Scientist: The target is lipoprotein LpqN from Nocardioides: MTTTRRARVTGVATALLVAASMLSGCGGNDAVADPPASSGSSPSGSSPASPSPSVEPASGGLLDTATASVNAPQGWPVTTLVKNQTVDAVPDNGLSVVGLSVISAFGAKPSLQQMARLDIRTGSYTHGQVMPETQLAGEPAFHVHGMATIGTTYDAYGLEHDGYVVTVVFKLHNTLRNPQEIIDSVLATVQLK

The starting minibinder is: MYDDDDDVRFYLAKDEKGNKYAIVYFEDDGLWFGISPNGPLKNPIVDVEELTKEEYIEAVKSL

Predicted structure:
């Protein structure tokens, strides 16, 4: 008879990484995305790529929560959006975002594949694709890739740690010269507490 | 890969101490996820209101 199932809280209730996606400063807020400079596209392969983990760790401010932390790129202001759960770094032009999201999974033990699939279903991006498994802080982690808006890519890296889904989110505008280097340098600073 | 309609439910919940939780429930997976500035859910839930996705996004912004 109960159509909404609200009493089924037999376990703990949890929210997914939608919070990180809500900071979609590039996507949801300005639907009229400013001029599509995206056709200029990343000159992409210019850099020899950062195939190895020898990139310099990011040196910017700390995105800090009780469960995990990560350093922003240098010069990107950090803002705490939900204490101990969501923190963003956004450069002055407002076109890109690095985010840290920590969401309780309360008794659930989702697999990397489930977490990746659910991020794609709930995220504020399109063309989501589950990428090969990778690592965060030396632990297996999922990677998803998509498009936050024209000219802005979406990448999220995450895992389950101590009952929390920890995700580092990158919404990088194509005016950045070395987006993969930004990703690699930020990910190199991830600490699971 | 999936239809986004009835698989995902959103809720605003309150526990007996008055803490609020913005909740996403994935019906096909049987998984619940919650966000709240006051940390993980530790007290019995005494009130649950279903939200639209848009209401959920706004609820999280105002937690």
């Amino acid at each position: 008879m109960t159509t909404t199932r609200r009493a089924r809280v037999t376990g703990v209730a949890t929210a997914l990484l939608v919070a990180a996606s809500m900071l979609s400063g590039c996507g949801g807020n300005d639907a009229v995305a400013d001029p599509p400079a995206s056709s200029g596209s990343s000159p992409s392969g210019s850099s020899p790529a950062s195939p190895s983990p020898s990139v310099e760790p990011a040196s910017g401010g700390l995105l800090d929560t009780a469960t995990a932390s990560v350093n922003a790129p240098q010069g990107w202001p950090v803002t705490t959006l939900v204490k101990n759960q969501t923190v963003d770094a956004v450069p002055d032009n407002g076109l890109s975002v690095v985010g840290l999201s920590v969401i309780s999974a309360f008794g659930a033990k989702p697999s990397l594949q489930q977490m990746a699939r659910l991020d794609i279903r709930t995220g504020s991006y399109t063309h989501g694709q589950v990428m090969p498994e990778t690592q965060l802080a030396g632990e297996p982690a999922f990677h998803v890739h998509g498009m936050a808006t024209i000219g802005t890519t979406y990448d999220a890296y995450g895992l389950e740690h101590d009952g929390y889904v920890v995700t580092v989110v990158f919404k990088l505008h194509n005016t950045l010269r070395n987006p993969q280097e930004i990703i690699d340098s930020v990910l190199a600073t991830v600490q699971l507490k | 890969m999936y239809d986004d309609d009835d698989d995902v439910r959103f809720y605003l919940a309150k526990d007996e101490k008055g803490n609020k939780y913005a909740i996403v429930y994935f019906e096909d997976d049987g998984l619940w996820f919650g966000i709240s500035p006051n940390g993980p859910l530790k007290n019995p839930i005494v009130d649950v209101e279903e939200l639209t996705k848009e209401e959920y996004i706004e609820a999280v912004k105002s937690l």

Everything said here about structures and outcomes comes from computation, not measurement.

The first trial is Y11->D, in the binder's first strand. What happens?

Colleague: It is predicted to diminish binding. Y11 has no stable contact with the target, yet the aspartate variant cannot be placed reliably. Swapping an aromatic ring for a charge may disturb the binder's own sheet. The starting design remains our template, the one we edit next.

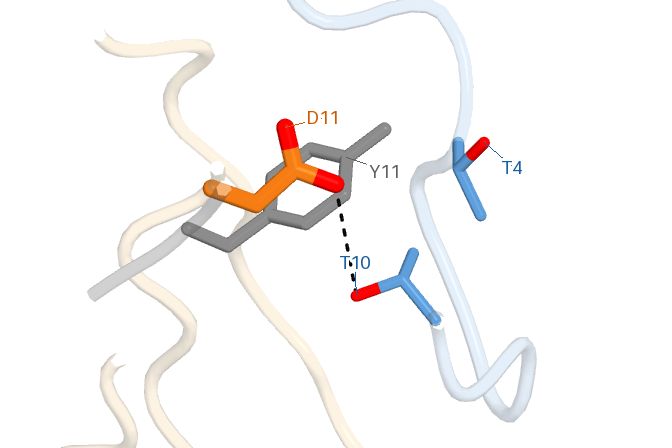
Binder edit Y11->D, with the old side chain gray, the new one orange and target residues T4 and T10 blue. Each close-up shows one of several predicted models, with close polar atoms joined by dashes; only those that persist from model to model count as bonds in the text.

Scientist: What about Y2->F, in the loop at the binder's N-terminus?

Colleague: It ranks about the same, so the template stays. Y2 rests against target R117 and R121. Phenylalanine keeps the ring and drops the hydroxyl, but the variant's pose is too uncertain to say whether that packing survives.

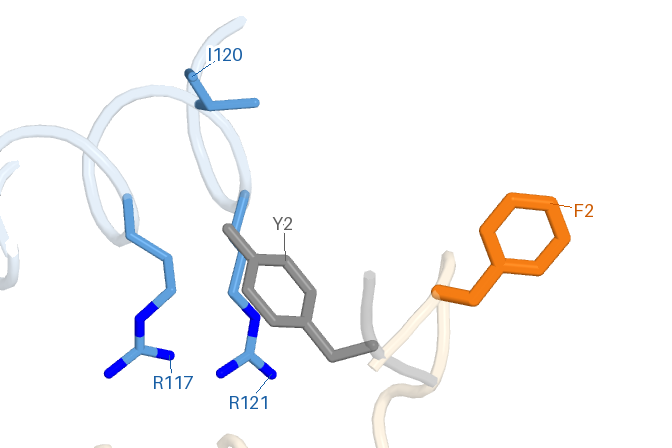
Binder edit Y2->F, with target R117, I120 and R121.

Scientist: And F33->Y/P40->E, in the third strand and the loop after it?

Colleague: The pair is predicted to boost binding and becomes the template. The binder shifts: residue 33 gives up its backbone hydrogen bonds to target T14 and A15, stays against A105, P110, L118 and V165, and adds I103. That largely nonpolar patch suits an aromatic ring. Where P40 lay against target F106, E40 only grazes F106 and Y164. Binder D28 also gains a salt bridge to target R117, and binder L31 meets target Q114. Neither edit can be credited alone.

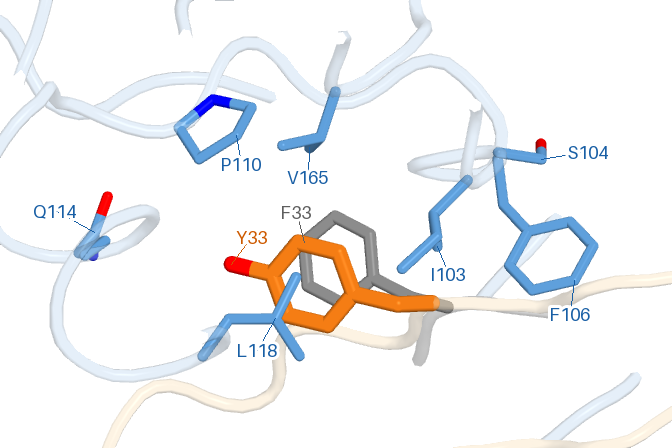
Binder edit F33->Y, the old binder overlaid on the new pose, with target residues including I103, P110, L118 and V165.

Scientist: How does E55->G, in the binder's helix, compare with that template?

Colleague: Predicted binding is essentially unchanged, and E55 stays. Neither residue holds a contact with the target. The pose moves and binder W32 leaves target V12, apparently at little cost.

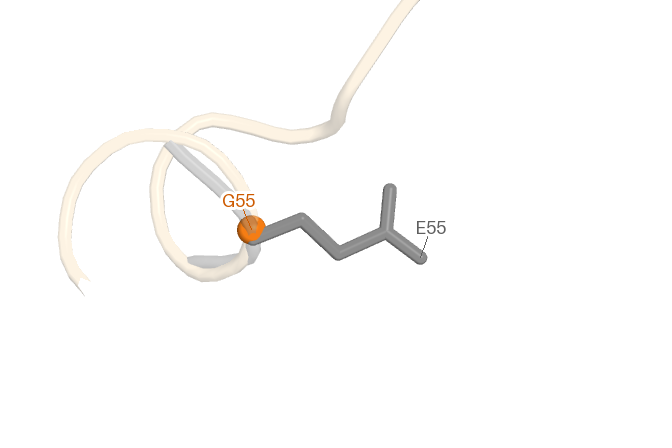
Binder edit E55->G, the old binder overlaid on the new pose, with no target residue close enough to draw.

Scientist: What does L41->F do, in the loop after the third strand?

Colleague: It ranks level with the template and is not kept. Leucine touches target L16 and F106, while phenylalanine touches only F106. As the pose shifts, binder D29 loses its salt bridge to target R117. The larger side chain brings no evident advantage.

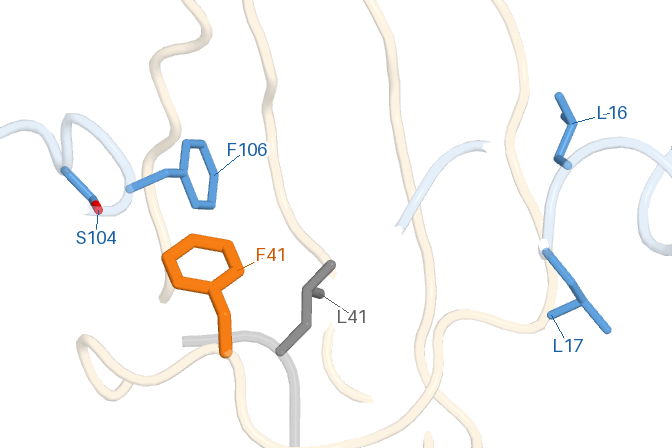
Binder edit L41->F, with target L16, L17, S104 and F106.

Scientist: And G34->P, within the third strand?

Colleague: That is predicted to diminish binding sharply, so it is dropped. In the template, the G34 backbone hydrogen-bonds to the backbone of target S104. Proline has no amide hydrogen and restricts the backbone's angles, so it probably disrupts this pairing. No dependable pose emerges for the variant.

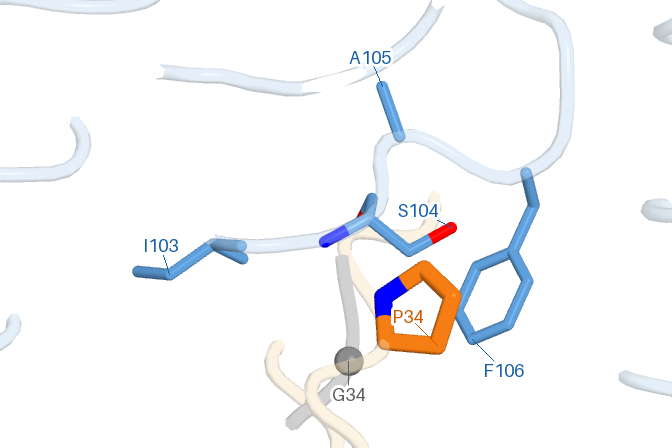
Binder edit G34->P, overlaid on the template's pose, with target I103, S104, A105 and F106.

Scientist: What comes of Y56->R, in the helix?

Colleague: It ranks far lower, and the template keeps tyrosine. Y56 only brushes target T122, and the arginine variant has no trustworthy placement, so the contacts don't explain so large a drop. The ring may support the binder's fold, or a positive charge may be unwelcome near the target's arginines.

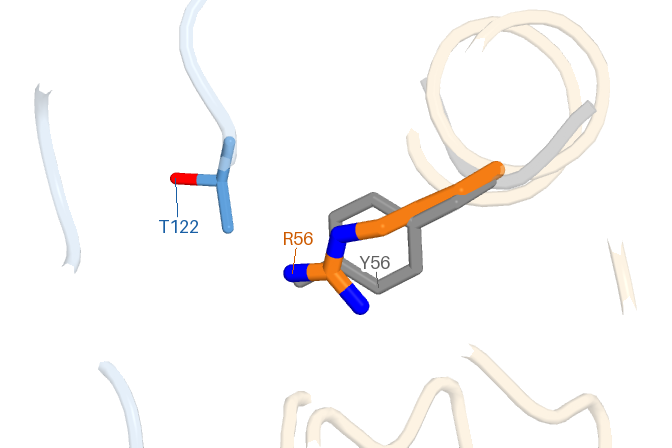
Binder edit Y56->R, overlaid on the template's pose, with target T122.

Scientist: How about E49->Y, in the fourth strand?

Colleague: The ranking hardly moves, and the edit is left out. Neither side chain engages the target steadily. In the shifted pose, binder W32 and V48 lose target V12 and V9 respectively, which suggests that those contacts contribute little.

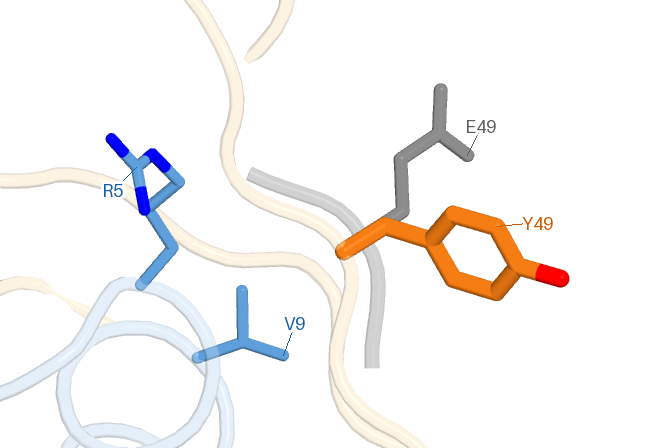
Binder edit E49->Y, with target R5 and V9.

Scientist: Back in the third strand, what about G34->S?

Colleague: Serine is predicted to boost binding, giving a new template. It keeps the backbone hydrogen bond to target S104 and adds packing against F106, so a small side chain seems to fill space that glycine leaves empty. The pose also adjusts: binder I45 reaches target L17, binder V48 moves from target V9 to L16, and binder W32 leaves target V12.

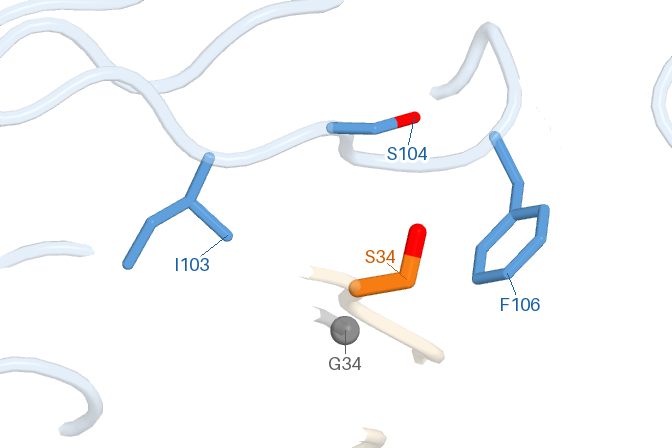
Binder edit G34->S, with target I103, S104 and F106.

Scientist: What happens with K53->L, in the helix?

Colleague: It ranks far below the template and is discarded. K53 hydrogen-bonds to the backbone of target R121 and G123 while lying against R121 and T122. This is the end of a target helix, where exposed carbonyls suit a positive amino group. Leucine cannot make those side-chain bonds, which may be why the variant finds no convincing pose.

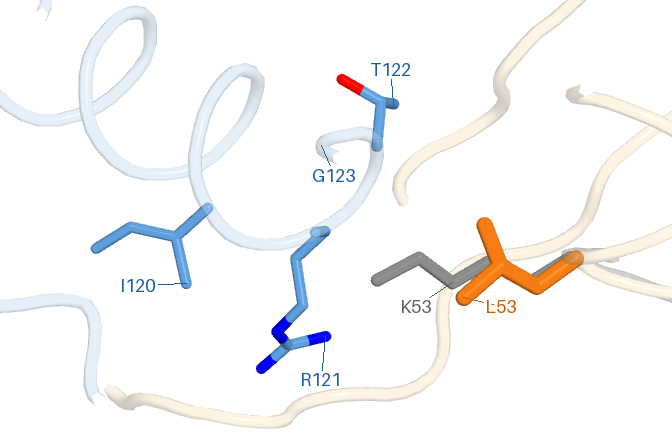
Binder edit K53->L, overlaid on the template's pose, with target I120, R121, T122 and G123.

Scientist: And the loop edits D7->W/E40->Y/I45->Y?

Colleague: Together they are predicted to diminish binding greatly, and none is kept. In the template, D7 forms salt bridges with target R117 and R121, E40 hydrogen-bonds to target S104 and Y164, and I45 touches target L17. The variant's pose is unreliable. Losing the acid beside the arginines is a plausible cause, but any of the bulky replacements could contribute.

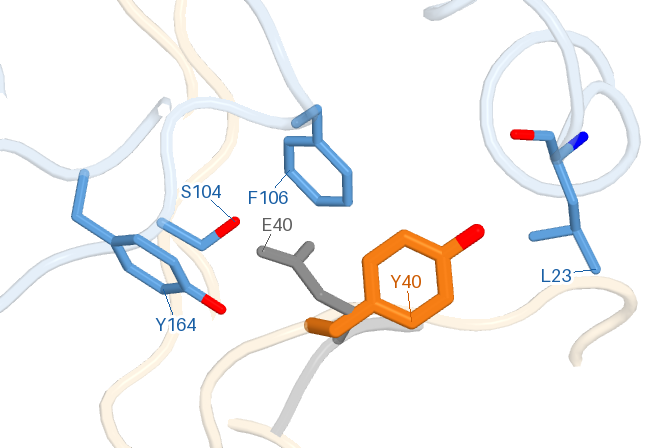
Binder edit E40->Y, overlaid on the template's pose, with target L23, S104, F106 and Y164.

Scientist: How does F26->M fare, in the second strand?

Colleague: It ranks higher and is carried forward. Methionine meets the same target residues as phenylalanine: R117, L118 and R121. Its flexible chain may let the binder settle better against this helix. Binder V8 and F10 now reach target R121 and T122 respectively, and binder D29 trades its hydrogen bond to target Q114 for packing. Meanwhile binder I23 loses target L16, and binder Y33 loses target P110.

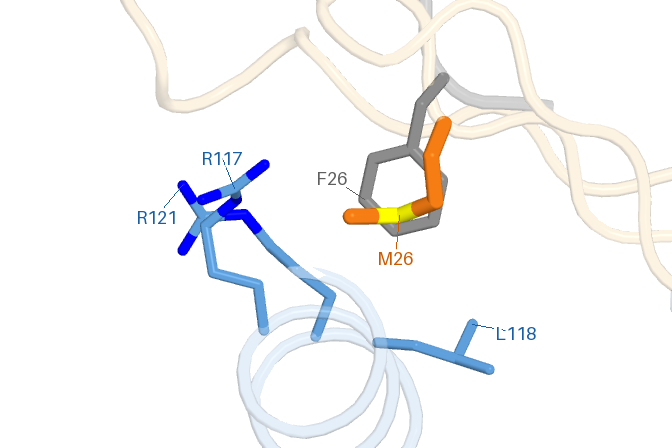
Binder edit F26->M, with target R117, L118 and R121.

Scientist: What about L31->D, in the third strand?

Colleague: This edit is predicted to diminish binding by a wide margin, so leucine stays. L31 sits against target P110, and with aspartate the binder cannot be positioned with confidence. A proline ring offers a carboxylate no compensation for shedding water, so the site probably needs a nonpolar side chain.

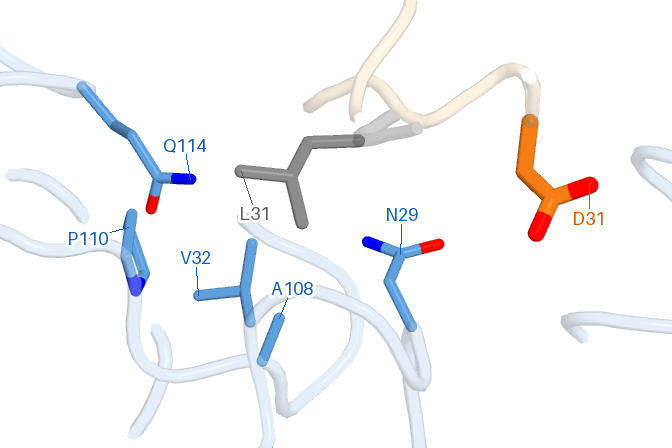
Binder edit L31->D, overlaid on the template's pose, with target residues including A108, P110 and Q114.

Scientist: And A22->V/L41->P/I57->L, in the second strand, a loop and the helix?

Colleague: The combination ranks higher and becomes the template. Residue 22 has no lasting target contact before or after. P41 lies against target F106 as leucine did, and L57 only skims target T122 and S124, where isoleucine packed against S124.

The gain may come from the shifted pose. Binder Y56 now packs against target T122 and hydrogen-bonds to its backbone, and binder E40 meets target F106. However, binder V24 leaves target L118, and binder S36 loses its backbone hydrogen bond to target Q85. The three edits' contributions cannot be separated.

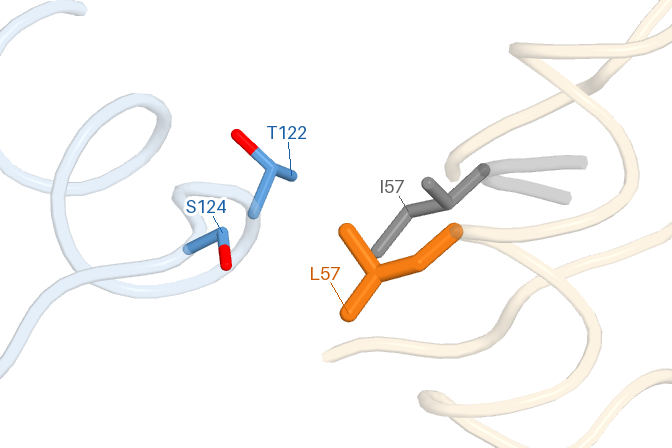
Binder edit I57->L, with target T122 and S124.

Scientist: What does D4->S/L31->F do, in the N-terminal loop and third strand?

Colleague: It leaves predicted binding about where it was, and the template stands. D4 has only a glancing contact with target R121, whereas S4 makes a backbone hydrogen bond to it. F31 keeps leucine's contacts with target P110 and Q114 and adds A108, while binder L57 settles against target S124. A larger nonpolar residue seems tolerated at 31, but extra contacts need not improve a design.

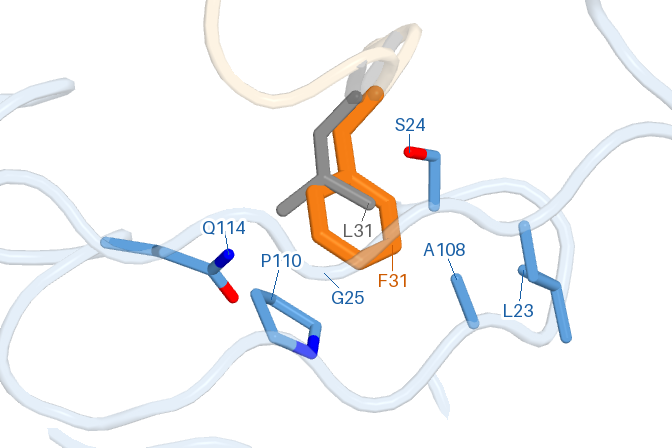
Binder edit L31->F, with target residues including A108, P110 and Q114.

Scientist: How about S34->V, in the third strand?

Colleague: Valine ranks lower, so serine stays. Both make the backbone hydrogen bond to target S104 and touch F106. The pose moves, though, and binder Y56 loses its hydrogen bond to target T122 as binder L57 gains target S124. The branched side chain may nudge the binder into a less favorable fit.

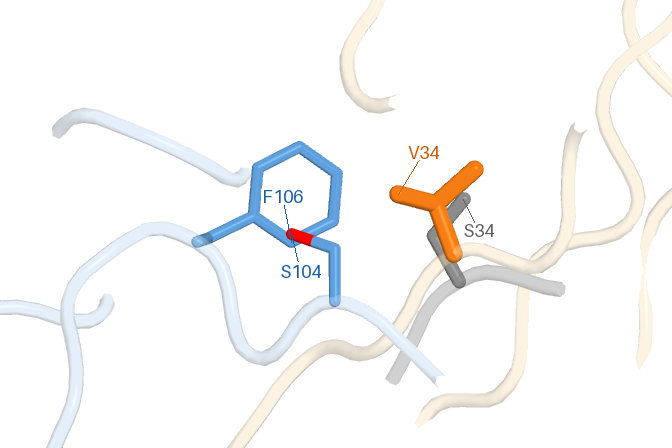
Binder edit S34->V, with target S104 and F106.

Scientist: And D4->N/S34->E, in the N-terminal loop and that same strand?

Colleague: The pair is predicted to diminish binding and is not adopted. N4 gains a backbone hydrogen bond to target R121, and E34 keeps serine's contacts with target S104 and F106. Binder S36 and L57 pick up target Q85 and S124 respectively, but binder P41 loses target F106, and binder Y56 again loses its bond to target T122. A long, charged residue may fit poorly beside F106, although this trial doesn't isolate it.

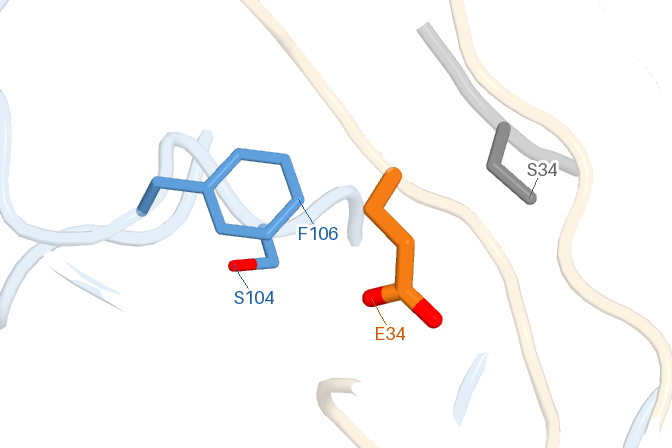
Binder edit S34->E, with target S104 and F106.

Scientist: What about S34->A/E40->P, in the third strand and the following loop?

Colleague: That ranks lower, and the template is unchanged. A34 retains the contacts with target S104 and F106. E40 hydrogen-bonds to target S104 and touches F106, whereas P40 simply rests against target S104 and Y164. Binder D4 and W32 gain backbone hydrogen bonds to target R121 and F106 respectively, and binder L31 reaches target A108, but binder Y56 loses its bond to target T122. The lost hydrogen bonds may outweigh the gains, and either edit could be responsible.

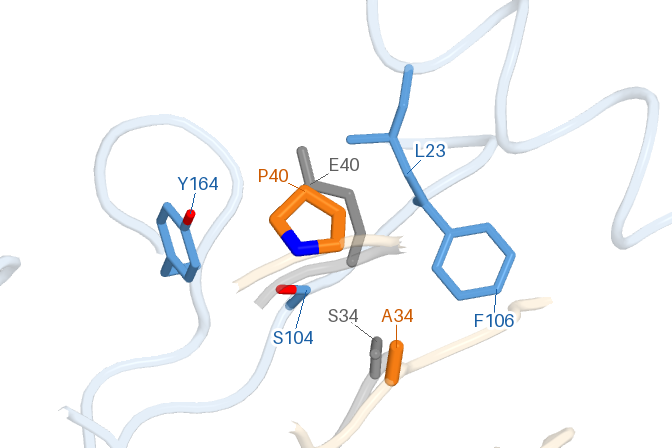
Binder edits S34->A/E40->P, with target L23, S104, F106 and Y164.

Scientist: Which design is best overall?

Colleague: The template carrying A22->V/F26->M/F33->Y/G34->S/P40->E/L41->P/I57->L. It ranks far higher than the start, and its interface is predicted with confidence. Its sequence is: MYDDDDDVRFYLAKDEKGNKYVIVYMEDDGLWYSISPNGEPKNPIVDVEELTKEEYLEAVKSL

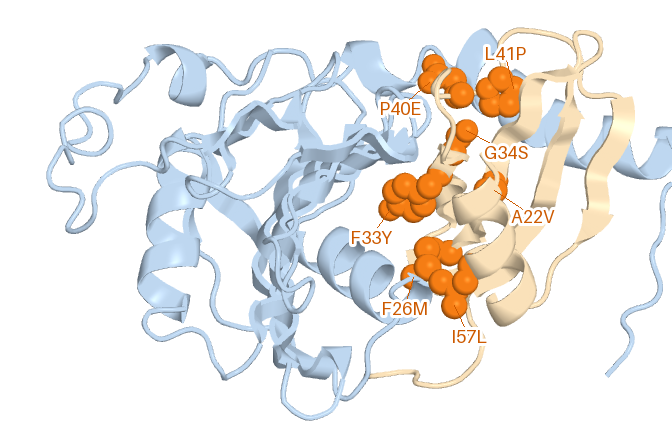
The whole final complex, with the target pale blue, the binder pale orange and side chains that differ from the start as orange spheres.

Scientist: So what does this target want from a binder?

Colleague: The predictions favor a strand that pairs with the backbone of target S104, with a small residue at binder position 34, where serine does best of those tried. Beside it, they favor an aromatic at 33 in the patch formed by target I103, A105, P110, L118 and V165, and a nonpolar residue at 31 against target P110. In the best design, binder E40 and P41 cover target F106, and E40 also hydrogen-bonds to target S104.

Along the target helix bearing R117 and R121, the favored design offers flexible methionine at 26 and acids at 7 and 29 to pair with those arginines. Binder K53 and Y56 hydrogen-bond to the target backbone where that helix ends.

The predictions argue against proline or valine at binder position 34, aspartate at 11 or 31, leucine at 53 and arginine at 56. Glutamate or alanine at 34, a return to proline at 40, and aromatics at 7, 40 and 45 also look unfavorable, though that evidence comes only from combined edits.